An isoleucine on a surface loop stood at the center of this site, with further hydrophobic side chains and bare backbone groups around it and a patch of charged residues to one side. The target was a DUF1871 domain-containing protein from Planctomycetaceae, possibly just one domain of it, and the binder was a helical miniprotein of 67 residues. All structures and binding outcomes here came from computation, with no experiment behind them.

Target sequence: MKLNIENRKYEFVLRSLHERWDPIGIYSEDAPYDEYARYASGVIKLLELGSQVNEIYDYLFSVETLSIGLKGDPKRTLEFAEWIKDSYSDEFK

Starting binder: QERRRRAEERLRRFLRKLEKVVRRRGPEEALKVAKFLIRNFVESTGSSEEAFEELLRYVEELIRAAQ

This is the structural model for those sequences.
């Protein structure tokens, strides 16, 4: 049975934002993926456009600092941007 | 009854999340992050402005108690 590719992409990015990025540090295994859900479509759009790592990083850093109000963690957010770009390409090539 | 129980569990889980934020961050940053989380919670549950203010007061008490 083929899974709907767009659902798979959404679920992959949604999980990644909560499990691997989680800039607030509040993810737990029994929590729903709702804190960062509104940013998943923006990340997917950047990935589908073939955006560079720094463009993905800039989006996520703006979420951290402007939307959430954290000071931001450039190293962690850049590492995540690198990881999600590679992993998304591998998963949905 | 079942709906009330689920709502109470959802709130309890959310309050624990706010407690983690206050425990792990300085007071200024904790307040900013808590406002973000409270806005998400209020929107997702269809709660009122009064609920937002009540949750914000709770966080302010947690921050004060942590000093």
């Amino acid at each position: 049975m083929k899974l709907n590719i767009e659902n798979r992409k959404y679920e992959f990015v949604l999980r990644s934002l909560h499990e691997r990025w989680d800039p607030i540090g509040i993810y737990s295994e029994d929590a729903p993926y709702d804190e960062y859900a509104r940013y998943a479509s923006g990340v997917i759009k950047l990935l589908e456009l073939g955006s560079q790592v720094n463009e993905i990083y800039d989006y996520l850093f703006s979420v951290e600092t402007l939307s959430i109000g954290l000071k931001g963690d450039p190293k962690r957010t850049l590492e995540f941007a690198e990881w999600i770009k590679d992993s998304y390409s591998d998963e949905f090539k | 009854q079942e709906r009330r129980r689920r709502a109470e569990e959802r709130l309890r889980r959310f309050l624990r999340k706010l407690e983690k934020v206050v425990r792990r961050r300085g007071p200024e940053e904790a307040l900013k992050v808590a406002k973000f989380l409270i806005r998400n919670f209020v929107e997702s549950t269809g709660s009122s402005e009064e609920a937002f203010e009540e949750l914000l007061r709770y966080v302010e008490e947690l921050i004060r108690a942590a000093q």

The binder's first helix lay along the target's G25 and I26, while its second crossed the target's I24, I68 and L70 and reached toward E35 and R38. A script chose the swaps, all in the binder, and each step was compared with the parent sequence, the best design up to that point.

The first step, F36L with L37N, changed two residues resting on the target's I24, with F36 also touching I68 and L37 touching E35. The calculation strongly disfavored it and found no reliable binding arrangement. Shrinking one hydrophobic side chain and making its neighbor polar probably left I24 poorly covered.

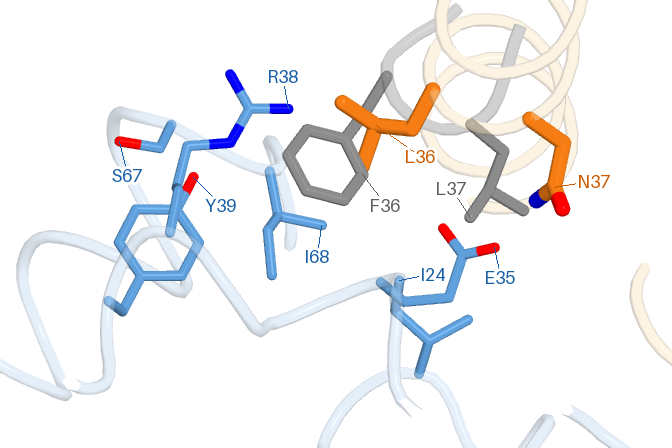
F36L and L37N laid onto the parent's pose near target I24, E35 and I68, with old side chains gray, new ones orange and target residues blue. Throughout, dashed lines are the polar contacts of just the one model drawn; a bond that most other predictions lack is treated as absent in the text.

Next came E29G, R39K and E43W. E29 had packed against the target's L70 and hydrogen-bonded to its K71 backbone, whereas R39 and E43 only grazed target S67 and R38, respectively. The predicted loss was large, leaving the binder's placement uncertain. Glycine offers no side chain and loosens helices, so E29G was a plausible but unproven cause.

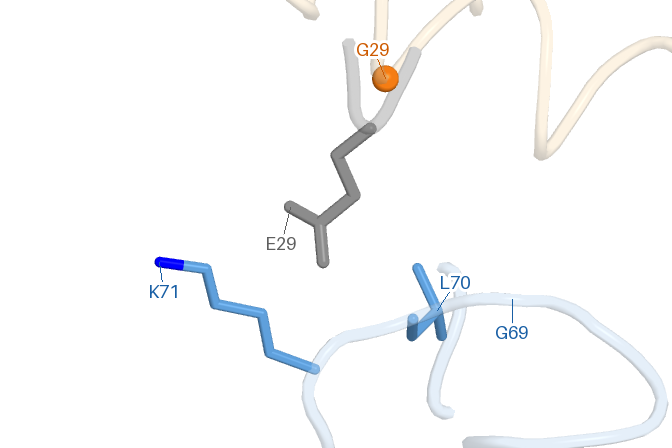
E29G beside target G69, L70 and K71.

R25Y and L37M followed. R25, in the binder's loop, had hydrogen-bonded to the backbone of target P23 and I24 and lain against I24 and L70; L37 had touched I24 and E35. The pair was predicted to be harmless but unhelpful, so the parent sequence stayed. Tyrosine reproduced arginine's contacts, and methionine still covered I24 while trading E35 for I26, which probably made up for a lost bond from binder N40 to target E35.

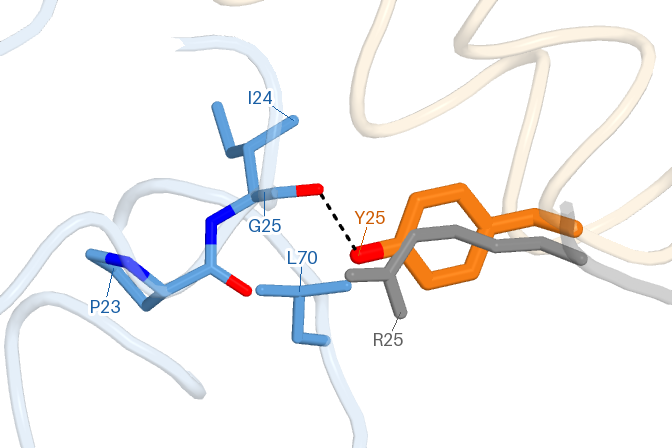
R25Y beside target P23, I24 and L70.

Another step combined V21Q, R25M and N40H. V21 had brushed the target's I24 and I26, R25 had held its loop backbone, and N40 had hydrogen-bonded to its E35 and R38. This was a poorer predicted binder. Q21 gained packing and a bond to the target's G25 backbone, but M25 lost the backbone bonds, and H40 bonded to target D34 instead. The polar contacts surrendered apparently outweighed those gained.

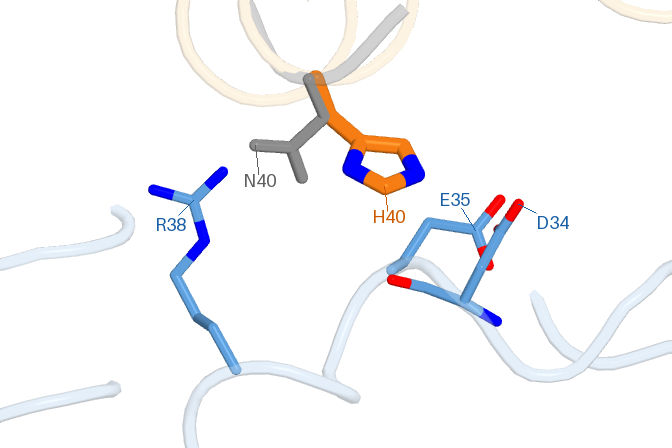
N40H among target D34, E35 and R38.

K32G removed a side chain that had leaned on the target's G69. The calculation was indifferent, and the swap was set aside. Glycine only skimmed target I68, suggesting that the lysine's packing had contributed little.

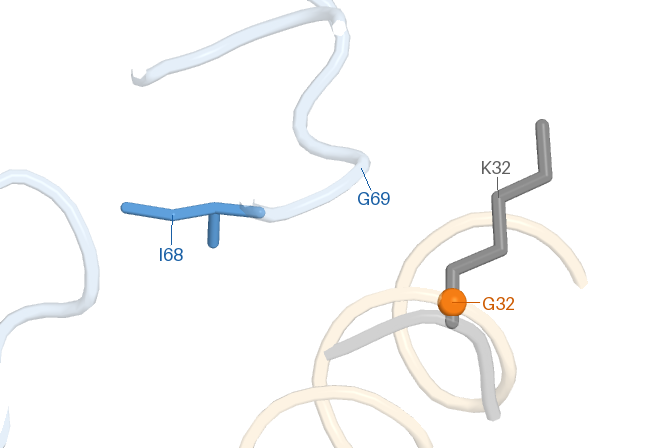
K32G near target I68 and G69.

K17Y and V21S altered the first helix, where K17 had packed on the target's I26 and formed a salt bridge with E35, and V21 had lightly touched I24 and I26. A predicted loss resulted. Tyrosine kept the packing and hydrogen-bonded to E35, and serine remained marginal. Losing the charge pair may have mattered, as may placing serine beside two isoleucines.

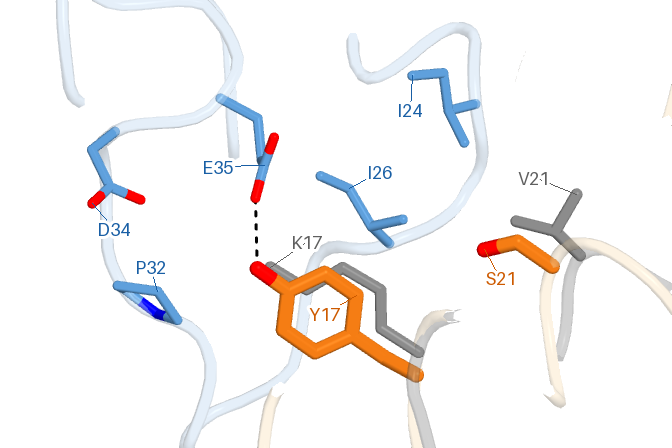
K17Y and V21S facing target I24, I26 and E35.

R24K and E43A replaced an arginine bonded to the target's G25 backbone and a glutamate just within reach of its R38. They were predicted to be neutral and were not retained. Lysine donated the same backbone bond, and alanine gave up a contact that had been faint anyway.

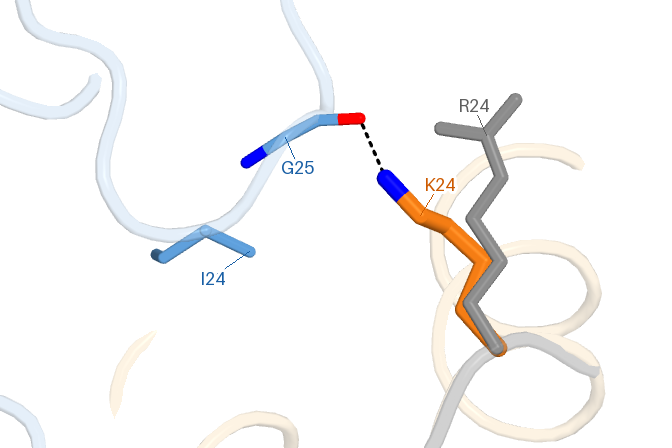
R24K beside target I24 and G25.

K32R returned to the lysine lying against target G69. Again the prediction hardly moved, and the parent sequence stood. Arginine added a hydrogen bond to the G69 backbone, and binder V33 picked up target I68, but a bond from so flexible a side chain may have been worth little.

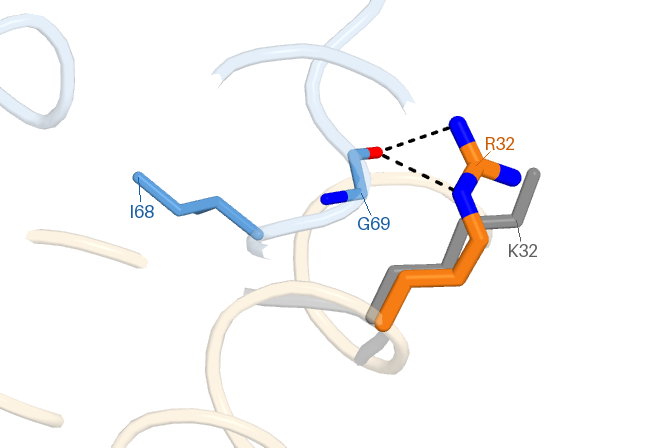
K32R near target I68 and G69.

V33A came with F41Y. V33 had sat against the target's I24 and L70, while F41 had no lasting contact with it. The calculation favored the pair, which became the parent sequence. A33 touched just I24, Y41 stayed off the target, and binder E29 gained packing on target K71. A smaller residue may have let the helix settle closer, although an effect of tyrosine on the binder's fold could not be excluded.

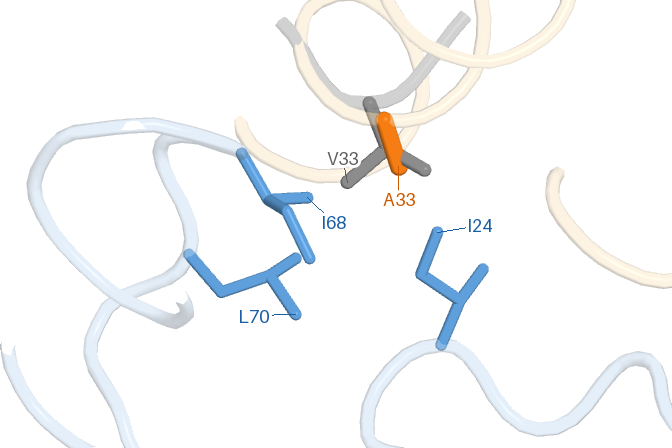
V33A facing target I24, I68 and L70.

R13E, K17Y and E29Y were then tried together. R13 had grazed the target's D30, K17 had engaged I26 and E35, and E29 had held L70 and K71. They were predicted to be very harmful, and no dependable complex emerged. Removing positive charge opposite an acidic patch could explain this, as could crowding by Y29.

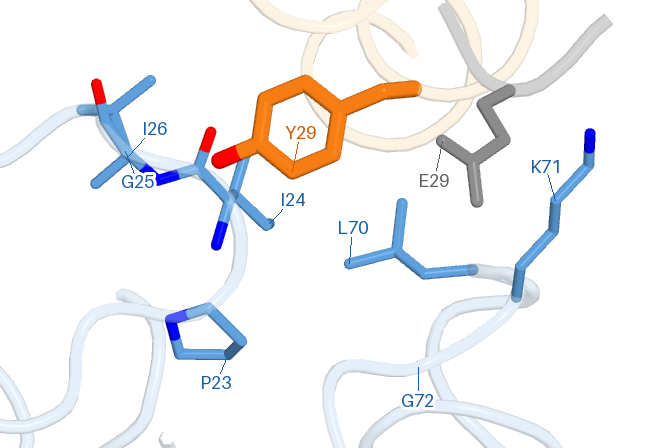
E29Y laid onto the parent's pose near target L70 and K71.

A33E, alone, replaced the alanine touching target I24. This was a much poorer predicted binder, with no trustworthy placement. A carboxylate pressed among hydrophobic side chains would lose its water without finding a partner, the likely reason.

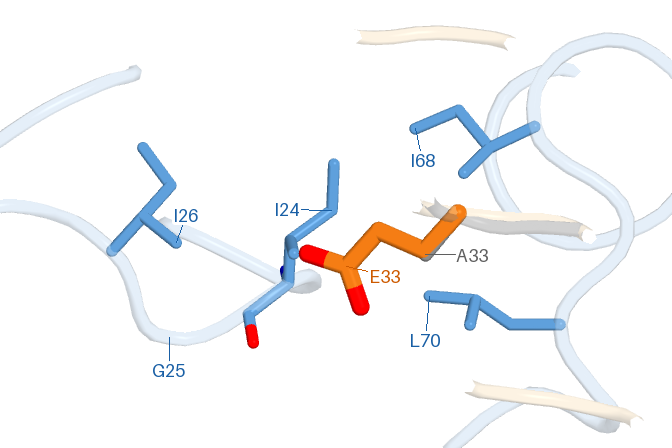
A33E laid onto the parent's pose among target I24, I68 and L70.

The next step joined R25P, K32R and A33M, at residues that had contacted the target's P23 and I24 backbone, G69, and I24, respectively. It was disfavored by the calculation. Proline, unable to donate a hydrogen bond, left the interface; R32 stayed on G69, and M33 reached I24 and L70. The first helix gained contacts, but binder E29 lost target K71. Both the missing loop bonds and extra bulk at position 33 were plausible costs.

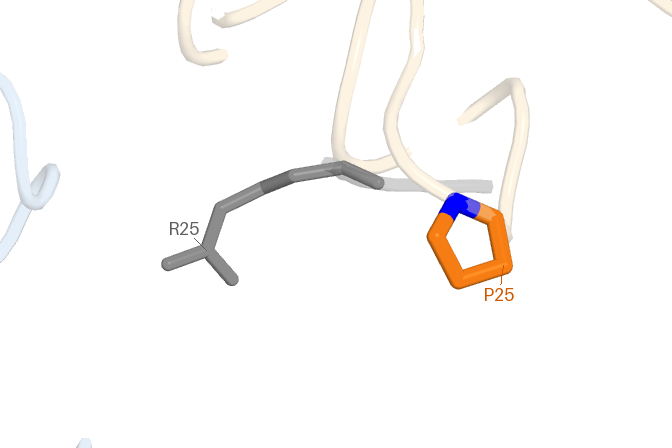
R25P, with the old binder laid onto the new pose and no target residue near enough to draw.

R25H changed only the arginine that spanned the target's P23, I24 and L70. It brought a predicted gain and entered the parent sequence. Histidine kept the backbone bond and packing at I24, though it let go of the others. A compact, less flexible donor may have made that bond more cheaply; the contacts alone did not explain the gain.

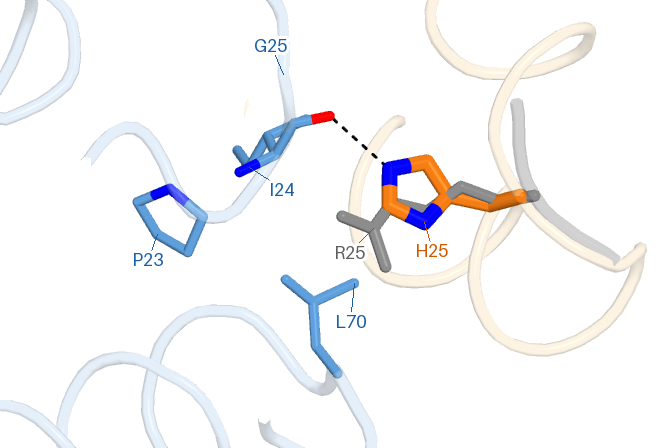
R25H beside target P23, I24 and L70.

G26P and K32N altered a binder loop glycine with no steady target contact and the lysine on target G69. Predicted to be helpful, both were carried forward. Asparagine packed on G69 and bonded to its backbone, while proline stayed clear of the target. A short donor or a stiffer loop could have been responsible, particularly since arginine's similar bond had brought no benefit.

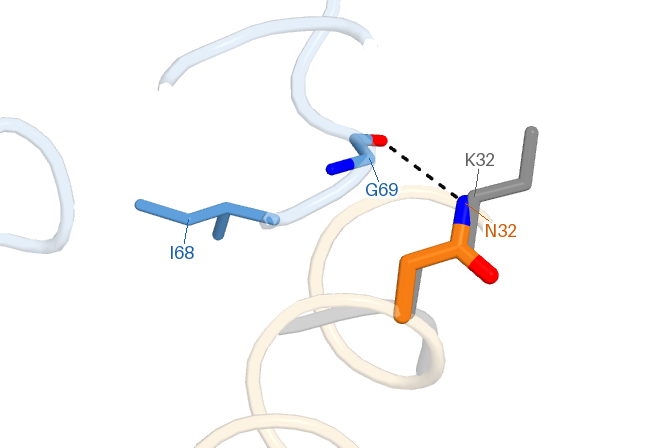
K32N near target I68 and G69.

F14E, V21A and R24Y came next. F14 had lain outside the interface, V21 by now packed on target I24, and R24 both touched and bonded to target G25. The result was a better predicted binder and the new parent sequence. Y24 packed on G25 without the bond, A21 barely reached I24, and binder R13 gained target P32. A flat ring suits the open surface over a glycine, but E14 sat near the like-charged target E35, and the contacts gave no clear account of the improvement.

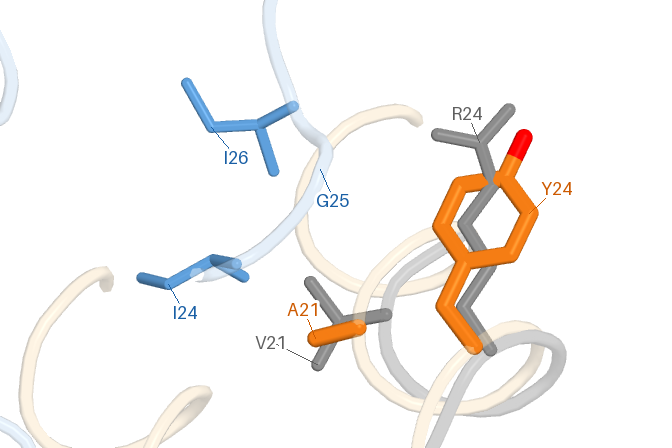
R24Y and V21A facing target I24, G25 and I26.

K20G and N32D replaced a lysine resting on the target's I26 and the asparagine bonded to its G69. The calculation disfavored them. Glycine left I26 and only grazed I24, and aspartate kept its packing but could not donate to the G69 backbone. Either loss may have counted, and a new bond from binder H25 to target P23 did not compensate.

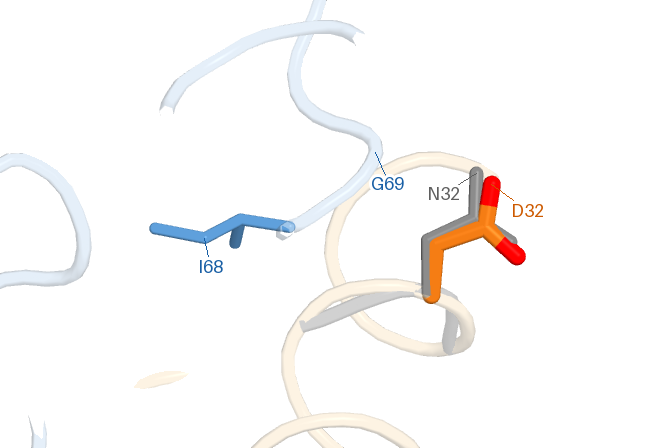
N32D near target I68 and G69.

E14D and N40Q shortened the glutamate near target E35 and lengthened the asparagine bonded to target E35 and R38. This gave a predicted loss. D14 remained near the like charge, while Q40 packed on E35 and kept its backbone bond but lost the side-chain bonds. As with histidine earlier, the geometry seemed to fit less well than asparagine's.

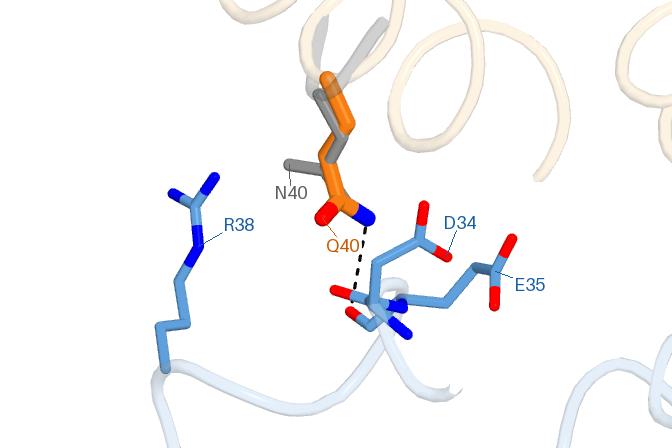
N40Q among target D34, E35 and R38.

K20S and L37E changed the residue covering target I26 and the one touching target I24 and E35. The predicted loss was large, with no convincing bound structure. Glutamate would have faced both a hydrophobic side chain and another acid, making it the likelier culprit, though serine also removed packing.

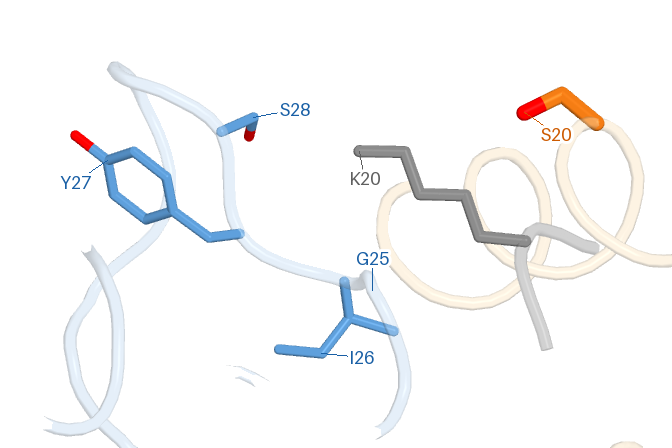
K20S laid onto the parent's pose near target G25 and I26.

H25M replaced the histidine that was bonded to the target's I24 backbone and now packed against both I24 and L70. It was strongly disfavored by the calculation, which could not place the binder reliably. Methionine offers packing but no donor, so the backbone bond was probably essential to this arrangement.

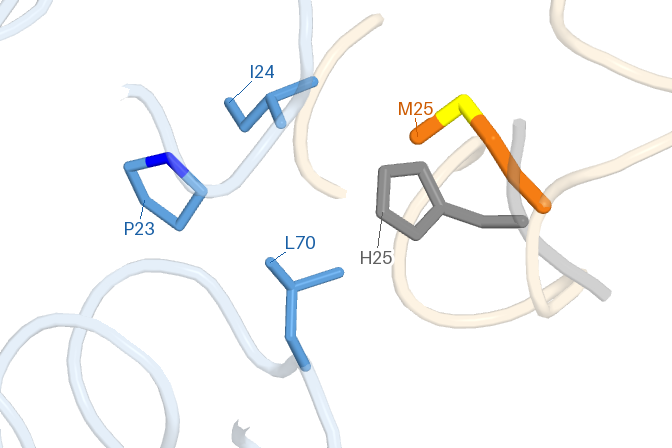
H25M laid onto the parent's pose near target P23, I24 and L70.

The best design overall therefore carried F14E, V21A, R24Y, R25H, G26P, K32N, V33A and F41Y. It was a far better predicted binder than the start, with a confidently modelled interface.

Final binder: QERRRRAEERLRRELRKLEKAVRYHPPEEALNAAKFLIRNYVESTGSSEEAFEELLRYVEELIRAAQ

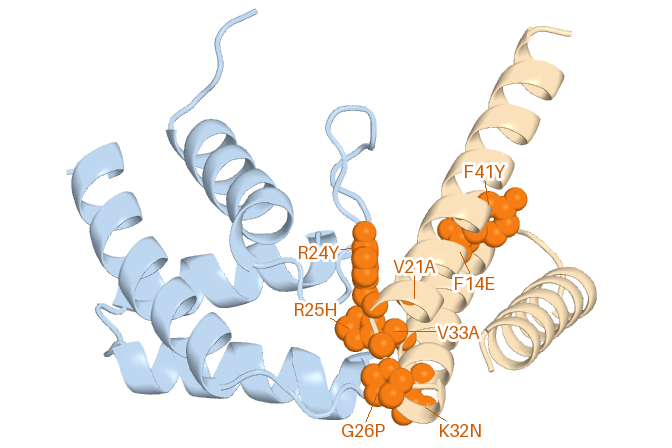
The whole final complex, with the target pale blue, the binder pale orange and side chains changed from the start as orange spheres.

The predictions favored enclosing the target's I24 with hydrophobic side chains: a small one at binder position 33, and larger ones such as F36 and L37. They also favored a hydrogen-bond donor at position 25 for the I24 backbone, with histidine the best tried. Toward the target's G69, L70 and K71, the best design used binder N32 and E29, although position 32 was fairly tolerant. On the other flank, binder Y24 covered target G25, K20 and K17 covered I26, K17 paired with the acids D34 and E35, and N40 bridged E35 and R38.

The clearest things to avoid, each predicted from a single swap, were glutamate at binder position 33 and methionine at 25. Steps with several swaps also argued, less directly, against polar residues at 37, trimming 20, and replacing K17, E29 or N40.